# Nanobody variants against a fibronectin type-III domain of usherin

The target is a fibronectin type-III domain of human usherin, the protein altered in Usher syndrome type 2A. The binder is a nanobody, numbered here sequentially along its chain. No measured affinities support anything below: structures and outcomes alike are computed.

Target sequence: GLRNFIVEQKENGRALLLQWSEPMRTNGVIKTYNIFSDGFLEYSGLNRQFLFRRLDPFTLYTLTLEACTRAGCAHSAPQPLWTDEA

Starting design: QVQLVESGGGVVQPGRSLRLSCAASGSISDVNVMGWYRQAPGKQRELVASIIIVINRPNYADSVKGRFTISRDNSKNTMYLQMNSLKPEDTAVYYCYAVEYVEYEGGYVEPITYWGQGTQVTVSS

Computed backbone of the complex, before any changes:
């Protein structure tokens, strides 16, 4: 299954550096990772890190990681993440 | 560089259908996401529909689910938005968009978004 993001605060609460691991079990070659923030797509690609910028400080963002193969997609549980205060 | 050209807008009565087209050209092989935004007068631009290209999976705004269908013709590099059961609330300029994610110095990735010029859709009696 998918694991939660490893998160590092950046830009004084205005960015989150997100990193994640390849799933331990897959149903084929990973075609894309997708990141959703409160239901909105923020990232789609094969890199396993993403700098999520232009955020508001001291604000809750709920993130979901999705990993997709030809067979379908697996989703993480939603992960609530707070940005630092400015 | 990605160039996007929309077509298919017009004036229609409520309950009718329109199909929008978006022709893509240039360095389109690097594009990860394509879709449609719309902007009504005095309102912010809002997402209508998108496709994650590599898995051909559409996503829709709640306000258009069941009425609008996004699709692609891979052989023509053209994306479509079929808009059925149109309502006055759908009146807006519709913009085709495309996103690629570019790796920068330092190893992080950022989106680059390309926009078309827009096509007017007007739904009125």

In the starting model, the nanobody lay mainly against strands of the target. From CDR1, the side chain of N32 hydrogen-bonded to the backbone of the target's S44, and V33 packed against L41. From CDR2, I52 also met L41, V54 and I55 covered K31 and T32, and R57 formed a salt bridge with E66.

CDR3 supplied the rest. Y101 lay across E42, Y43, S44 and F50, Y108 met L51, and V109 packed against Y43, N47 and F50. E110 paired with R53, and P111 rested on F50. This design was the first reference.

## V54Q

V54, in CDR2, packed on the target's K31 and T32, and its backbone hydrogen-bonded to K31. The change put a longer, polar amide there. Relative to the reference, V54Q was predicted to make a poorer binder, and the reference stayed. Q54 had no reliably modelled position. A polar side chain was probably a weak substitute for valine's greasy contact.

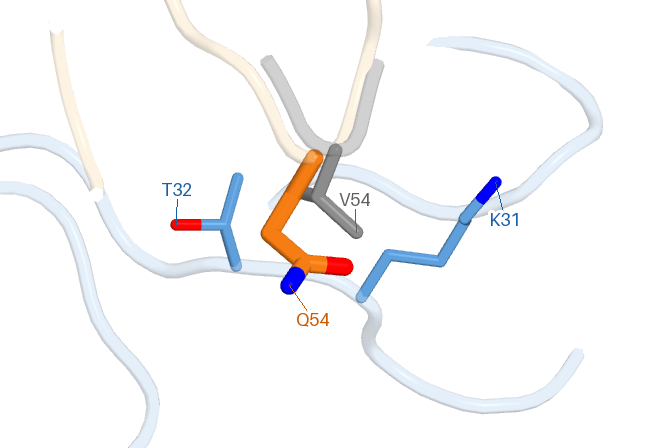
Close-up of V54Q with the target's K31 and T32; the old side chain is gray, the new one orange and the target's residues blue. These views use one predicted model apiece and draw its polar contacts as dashes; some don't hold up in repeat predictions, and the text doesn't count them.

## V33K

V33, in CDR1, packed on the target's L41. The change replaced a compact, greasy side chain with a long, charged one. With V33K introduced, predicted binding weakened greatly, so V33 was kept. The model could not place K33 with confidence. A likely reason is that a positive charge gains little from leucine.

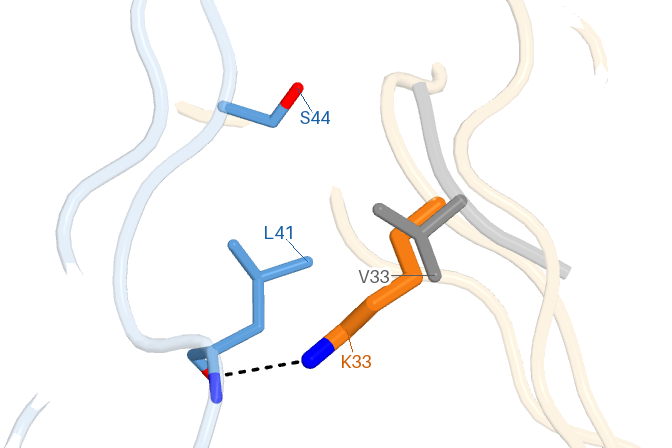
Close-up of V33K with the target's L41 and S44.

## V109D

V109, in CDR3, packed on the target's Y43, N47 and F50. Aspartate is of similar size but carries a negative charge. Per the model, V109D probably enhanced recognition of the target, a plain gain, and it became the new reference. D109 hydrogen-bonded to Y43 and N47, while its backbone paired with Q49 and L51. Nearby, the backbone of G107 now bonded to N47, and E110 packed on L51. Aspartate probably suited these polar neighbors better than valine.

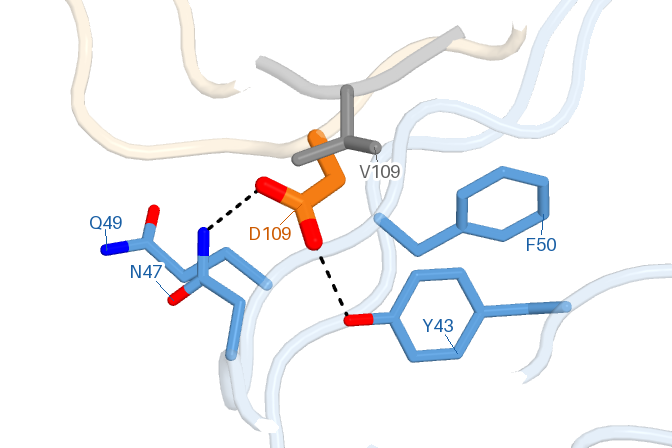
Close-up of V109D with the target's Y43, N47, Q49 and F50.

## V33G and R57H

This variant removed the V33 side chain from L41 and replaced R57, the CDR2 partner of the target's E66, with histidine. Relative to the reference, the pair was predicted to make a much poorer binder, and neither change was kept. Neither new residue had a dependable modelled position. Lost greasy contact at L41 and a weaker positive charge near E66 may both have contributed; the variant cannot separate them.

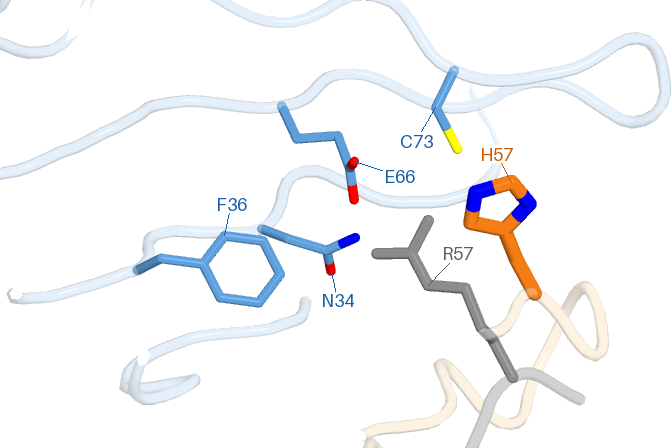
Close-up of R57H with the target's N34, F36, E66 and C73.

## I52F and I55T

Both changes fell in CDR2. I52 packed on the target's L41, and I55 on T32 and C68. One position received a bulkier aromatic ring, the other a smaller, more polar side chain. With both introduced, predicted binding weakened greatly, and the reference stood. The model settled on no clear placement for F52 or T55. Poor fit at 52 and lost greasy surface at 55 are both plausible, but were not tested apart.

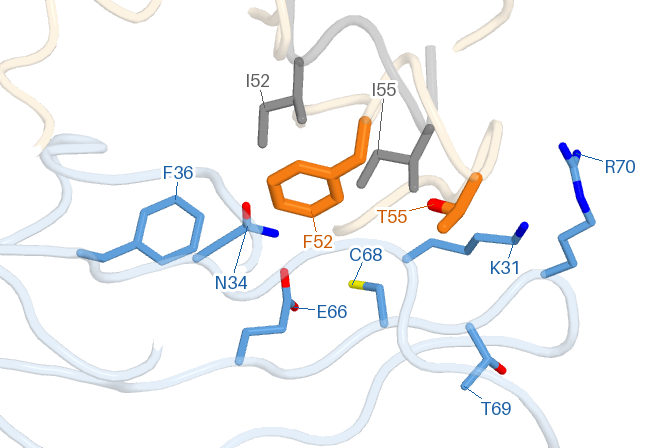
Close-up of I52F and I55T with the target's K31, N34, F36, E66, C68, T69 and R70.

## V33P and N59Q

V33 again faced the target's L41, this time with proline as its replacement. N59, in CDR2, had no steady contact and became the slightly longer glutamine. Per the model, the pair probably impaired recognition, a plain loss, and was not carried forward. P33 still packed on L41, and Q59 made only slight contact with F36, G39 and L41. Elsewhere, L47 of the binder reached F40, and Y101 bonded to the backbone of Y43. However, N32 exchanged its bond to the S44 backbone for one to the S44 side chain and lost its packing there, while V54 left K31. The disturbance at N32 may have mattered, but the contacts give no clear verdict.

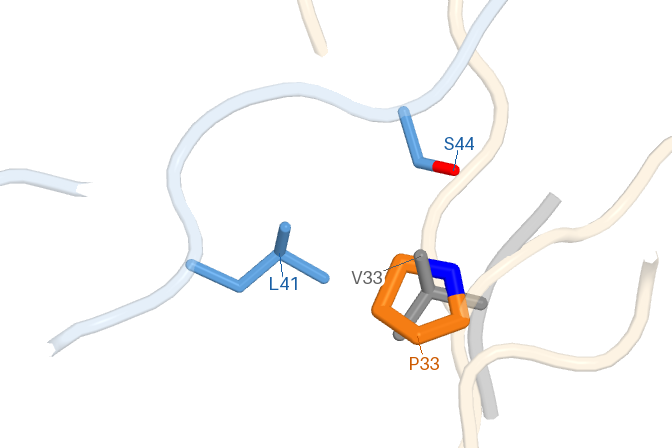
Close-up of V33P with the target's L41 and S44.

## N32K and D109T

N32 held the backbone of the target's S44, and D109 hydrogen-bonded to Y43 and N47. The variant put a long positive side chain at 32 and an uncharged one at 109. Relative to the reference, it was predicted to be a much poorer binder, so N32 and D109 stayed. K32 only grazed S44, and T109 kept just loose contacts around Y43 to L51. Bonds and packing from G107, Y108 and E110 were also lost. Threonine's lack of charge may have loosened this part of CDR3, though N32K could share the blame.

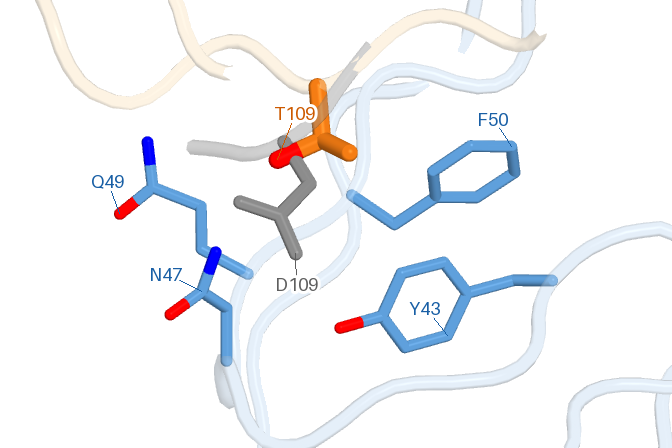
Close-up of D109T with the target's Y43, N47, Q49 and F50.

## E110V and P111E

In CDR3, E110 packed on the target's L51 and formed a salt bridge with R53, while P111 touched F50 only lightly. The variant made 110 greasy and 111 negative. With both changes introduced, predicted binding improved greatly, and they joined the reference. V110 kept L51 but gave up the salt bridge, and E111 sat near the like-charged E42. Valine may suit L51 better than glutamate did, but the contacts do not explain so large a gain, and the two changes were not separated.

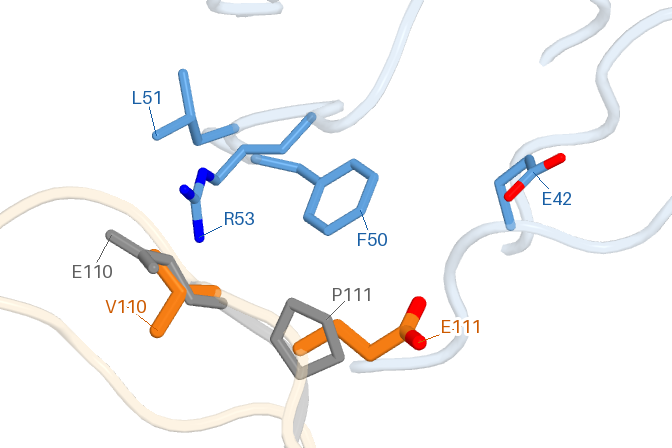
Close-up of E110V and P111E with the target's E42, F50, L51 and R53.

## N32Q and Y108P

N32 still bonded to the S44 backbone, and Y108 now packed on the target's L17, Q49 and L51. The changes lengthened the amide at 32 and removed the aromatic ring at 108. Per the model, the pair probably impaired recognition severely, and the reference was unchanged. Q32 packed on S44 without the hydrogen bond. P108 kept all of tyrosine's partners and added F50, so its contacts do not account for the loss; the missing bond at 32 may be part of it.

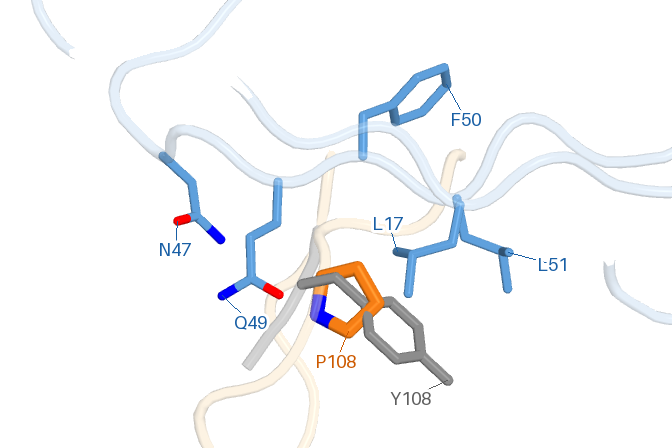
Close-up of Y108P with the target's L17, N47, Q49, F50 and L51.

## V99T and E111K

V99, in CDR3, had no steady target contact, and E111 lay near the like-charged E42. The variant made 99 more polar and reversed the charge at 111. Relative to the reference, it was predicted to be an equivalent binder, and it was not carried forward. T99 still touched nothing steadily, whereas K111 formed a salt bridge with E42 and packed on F50. Why these new contacts brought no predicted gain is unclear.

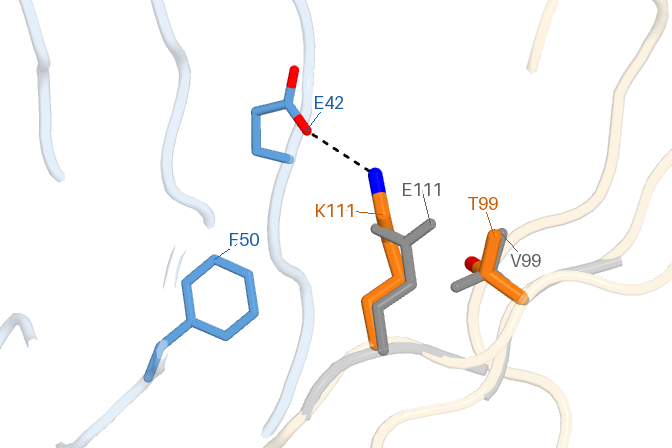
Close-up of E111K and V99T with the target's E42 and F50.

## R57E and Y108W

R57 paired with the target's E66, and Y108 packed on L17, Q49 and L51. The variant reversed the charge at 57 and put a larger aromatic ring at 108. With both introduced, predicted binding weakened greatly, and both were dropped. Neither side chain had a trustworthy modelled position. Glutamate facing E66 would set like charges together, a likely problem, but tryptophan's share is unknown.

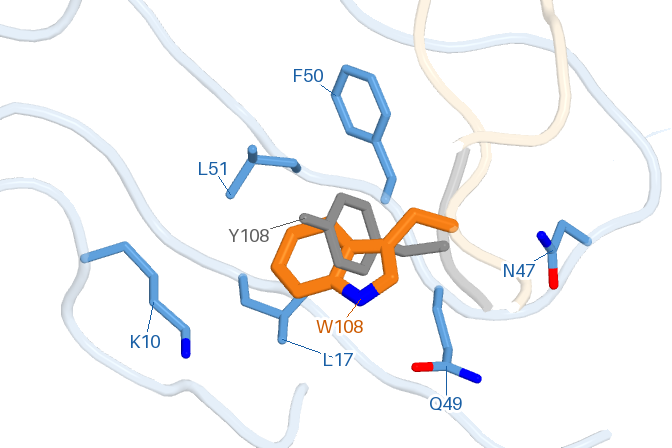
Close-up of Y108W, with the variant laid onto the earlier design's pose, and the target's K10, L17, N47, Q49, F50 and L51.

## V33G and D109L

V33 packed on the target's L41, while D109 bonded to Y43 and N47 and paired through its backbone with Q49 and L51. Here one side chain was removed and the other became greasy. Per the model, the pair probably impaired recognition severely, and the reference held. Neither new residue was placed with confidence. Lost packing at 33 and lost polar bonding at 109 could each have contributed.

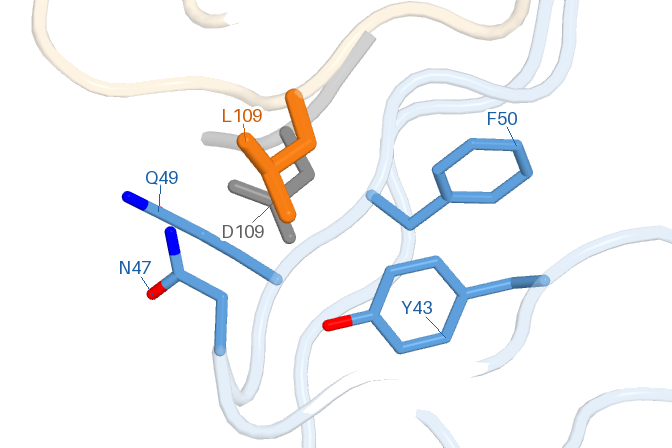
Close-up of D109L with the target's Y43, N47, Q49 and F50.

## V54A and E111R

V54 packed on the target's K31 and T32, and E111 sat near E42. The variant trimmed the first side chain and gave the second a positive charge. Relative to the reference, it was predicted to be a plainly better binder, and both changes were carried forward. A54 kept only T32, while R111 formed a salt bridge with E42 and packed on F50. Opposite charges at 111 are a plausible reason, but K111 had made the same contacts without a gain, so V54A may have contributed.

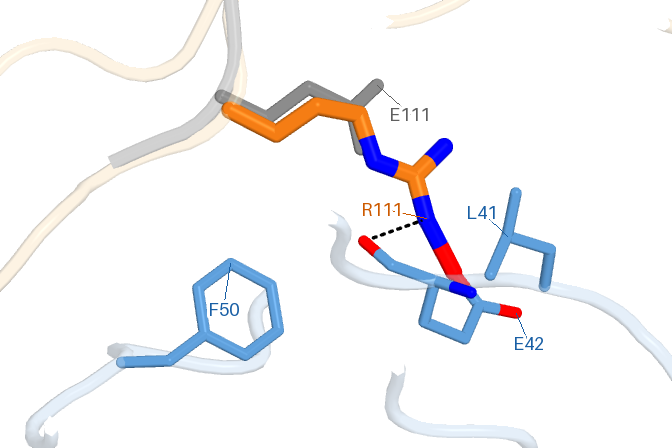
Close-up of E111R with the target's L41, E42 and F50.

## R111Y

R111 paired with the target's E42 and packed on F50. Tyrosine offered an aromatic ring but no charge. With R111Y introduced, predicted binding weakened greatly, and R111 stayed. Y111 had no well-defined place in the model. Losing the charge pair probably hurt, though E111 had been tolerated without one, so that is unlikely to be the whole story.

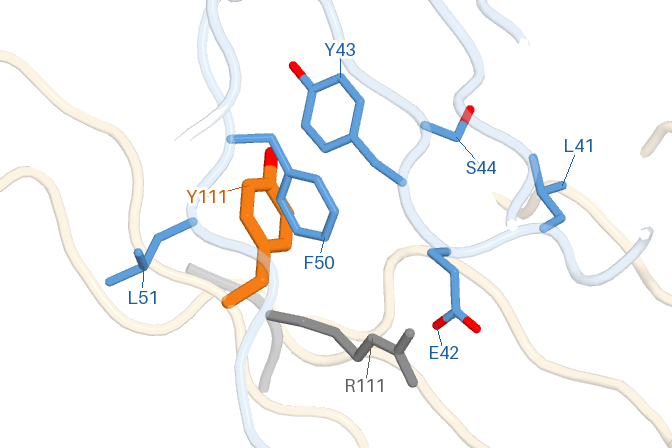
Close-up of R111Y with the target's L41, E42, Y43, S44, F50 and L51.

## Y108D

Y108 packed on the target's L17, Q49 and L51. The change replaced its ring with a small, charged side chain. Per the model, Y108D probably impaired recognition severely, and Y108 was kept. D108 could not be placed reliably. A negative charge was probably a poor match for the two leucines.

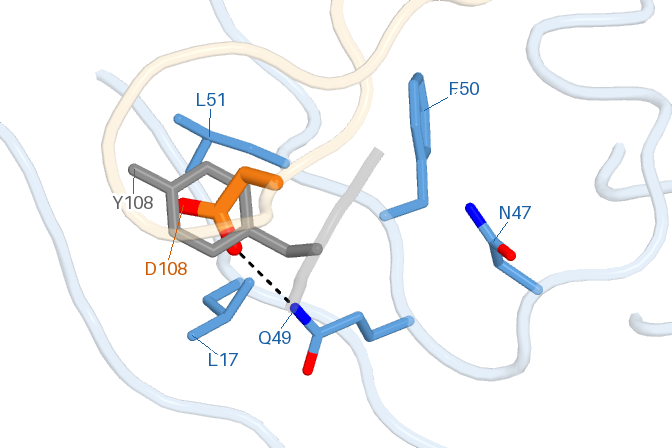
Close-up of Y108D with the target's L17, N47, Q49, F50 and L51.

## Y108N

The same tyrosine was next exchanged for asparagine, small and polar but uncharged. Relative to the reference, Y108N was predicted to make a much poorer binder, and it was set aside. N108 kept L17 but lost Q49 and L51. The side chain was probably too small and polar to cover this patch.

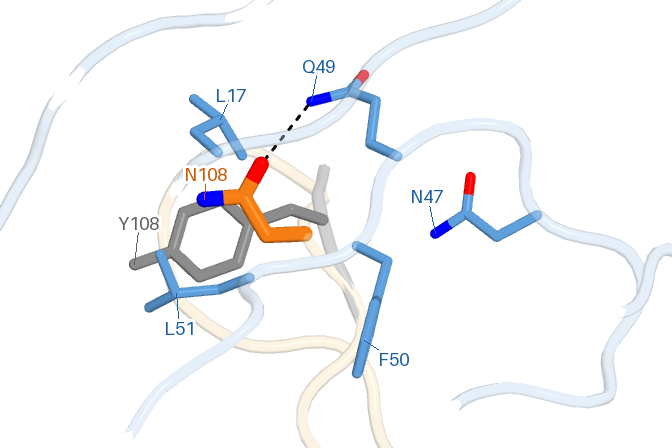
Close-up of Y108N with the target's L17, N47, Q49, F50 and L51.

## G107T and Y108I

The backbone of G107 hydrogen-bonded to the target's N47, beside Y108 on L17, Q49 and L51. The variant added a polar side chain at 107 and a greasy, non-aromatic one at 108. With both introduced, predicted binding stayed about the same, and the reference was retained. T107 bonded to Q49 instead, E103 gained a bond to N47, and I108 held L17 and Q49. Isoleucine's greasy surface probably made up for much of the lost ring.

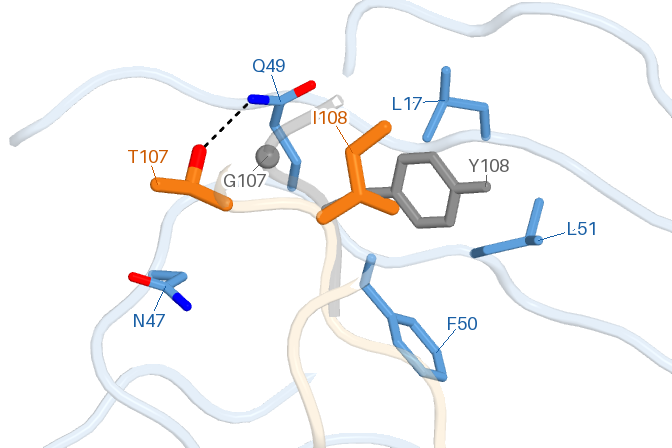
Close-up of Y108I and G107T with the target's L17, N47, Q49, F50 and L51.

## Y101F and R111Y

Y101 hydrogen-bonded to the backbone of the target's E42 and Y43 and packed on E42, Y43, S44 and F50; R111 paired with E42. The variant removed the tyrosine's hydroxyl and the arginine's charge. Per the model, the pair probably impaired recognition severely, and neither change was kept. Both new side chains lacked a dependable position. F101 cannot form the old hydrogen bonds, but R111Y alone had already cost as much, so the effect of Y101F remains open.

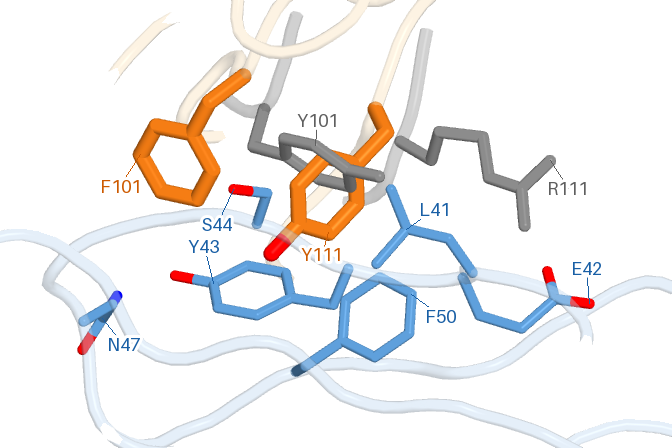
Close-up of R111Y and Y101F, with the variant laid onto the earlier design's pose, and the target's L41, E42, Y43, S44, N47 and F50.

## D109L

D109 hydrogen-bonded to the target's Y43 and N47, with backbone pairing to Q49 and L51. This time leucine was introduced there alone. Relative to the reference, D109L was predicted to make a plainly poorer binder, and D109 stayed. L109 packed on N47 and kept only the backbone bond to L51. Y101 gained a bond to the S44 backbone and V110 reached R53, but G107 lost its bond to N47 and Y108 its contact with Q49. Leucine's inability to hydrogen-bond through its side chain is the likely reason.

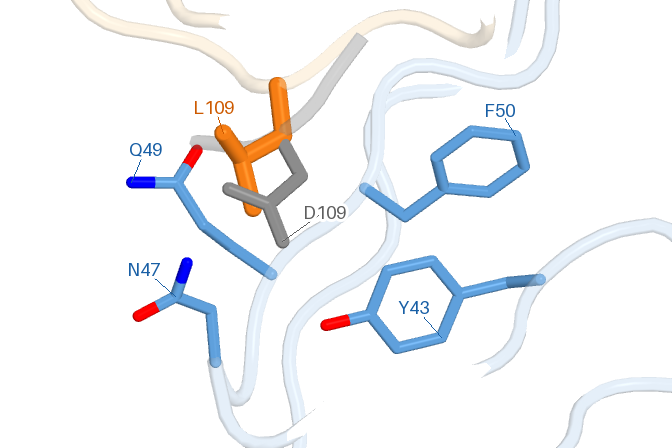
Close-up of D109L with the target's Y43, N47, Q49 and F50.

## The best design and what this target wants

The best predicted design was the reference set by V54A and E111R, which also carried V109D and E110V. It was predicted to bind far better than the starting design.

Final design: QVQLVESGGGVVQPGRSLRLSCAASGSISDVNVMGWYRQAPGKQRELVASIIIAINRPNYADSVKGRFTISRDNSKNTMYLQMNSLKPEDTAVYYCYAVEYVEYEGGYDVRITYWGQGTQVTVSS

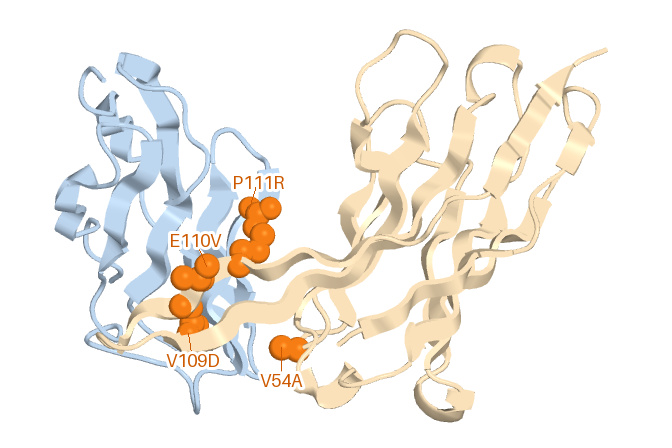
The whole final complex, with the target pale blue, the binder pale orange and the side chains that differ from the start as orange spheres.

The predictions favor a CDR3 that matches a mixed surface. Position 109 wants aspartate for the target's Y43 and N47; valine, leucine and, in a paired change, threonine all fared worse. Position 108 wants a sizable greasy or aromatic side chain over L17 and L51: tyrosine served well and isoleucine held up beside G107T, while aspartate and asparagine were costly. At 111, arginine beside E42 is favored and tyrosine is best avoided, though lysine brought no gain. Valine at 110 suits L51, but its value was never isolated from the change at 111.

In CDR1 and CDR2, the predictions favor keeping V33 against L41; lysine there was costly, and glycine and proline fared badly in pairs. Position 54 seems to accept a small greasy residue better than glutamine. N32 at the S44 backbone, I52 at L41, I55 at T32 and C68, and R57 opposite E66 are also worth keeping, with less certainty, since they were changed only in combination. Y101 makes broad contact with E42 to S44 and F50, but its own contribution remains untested.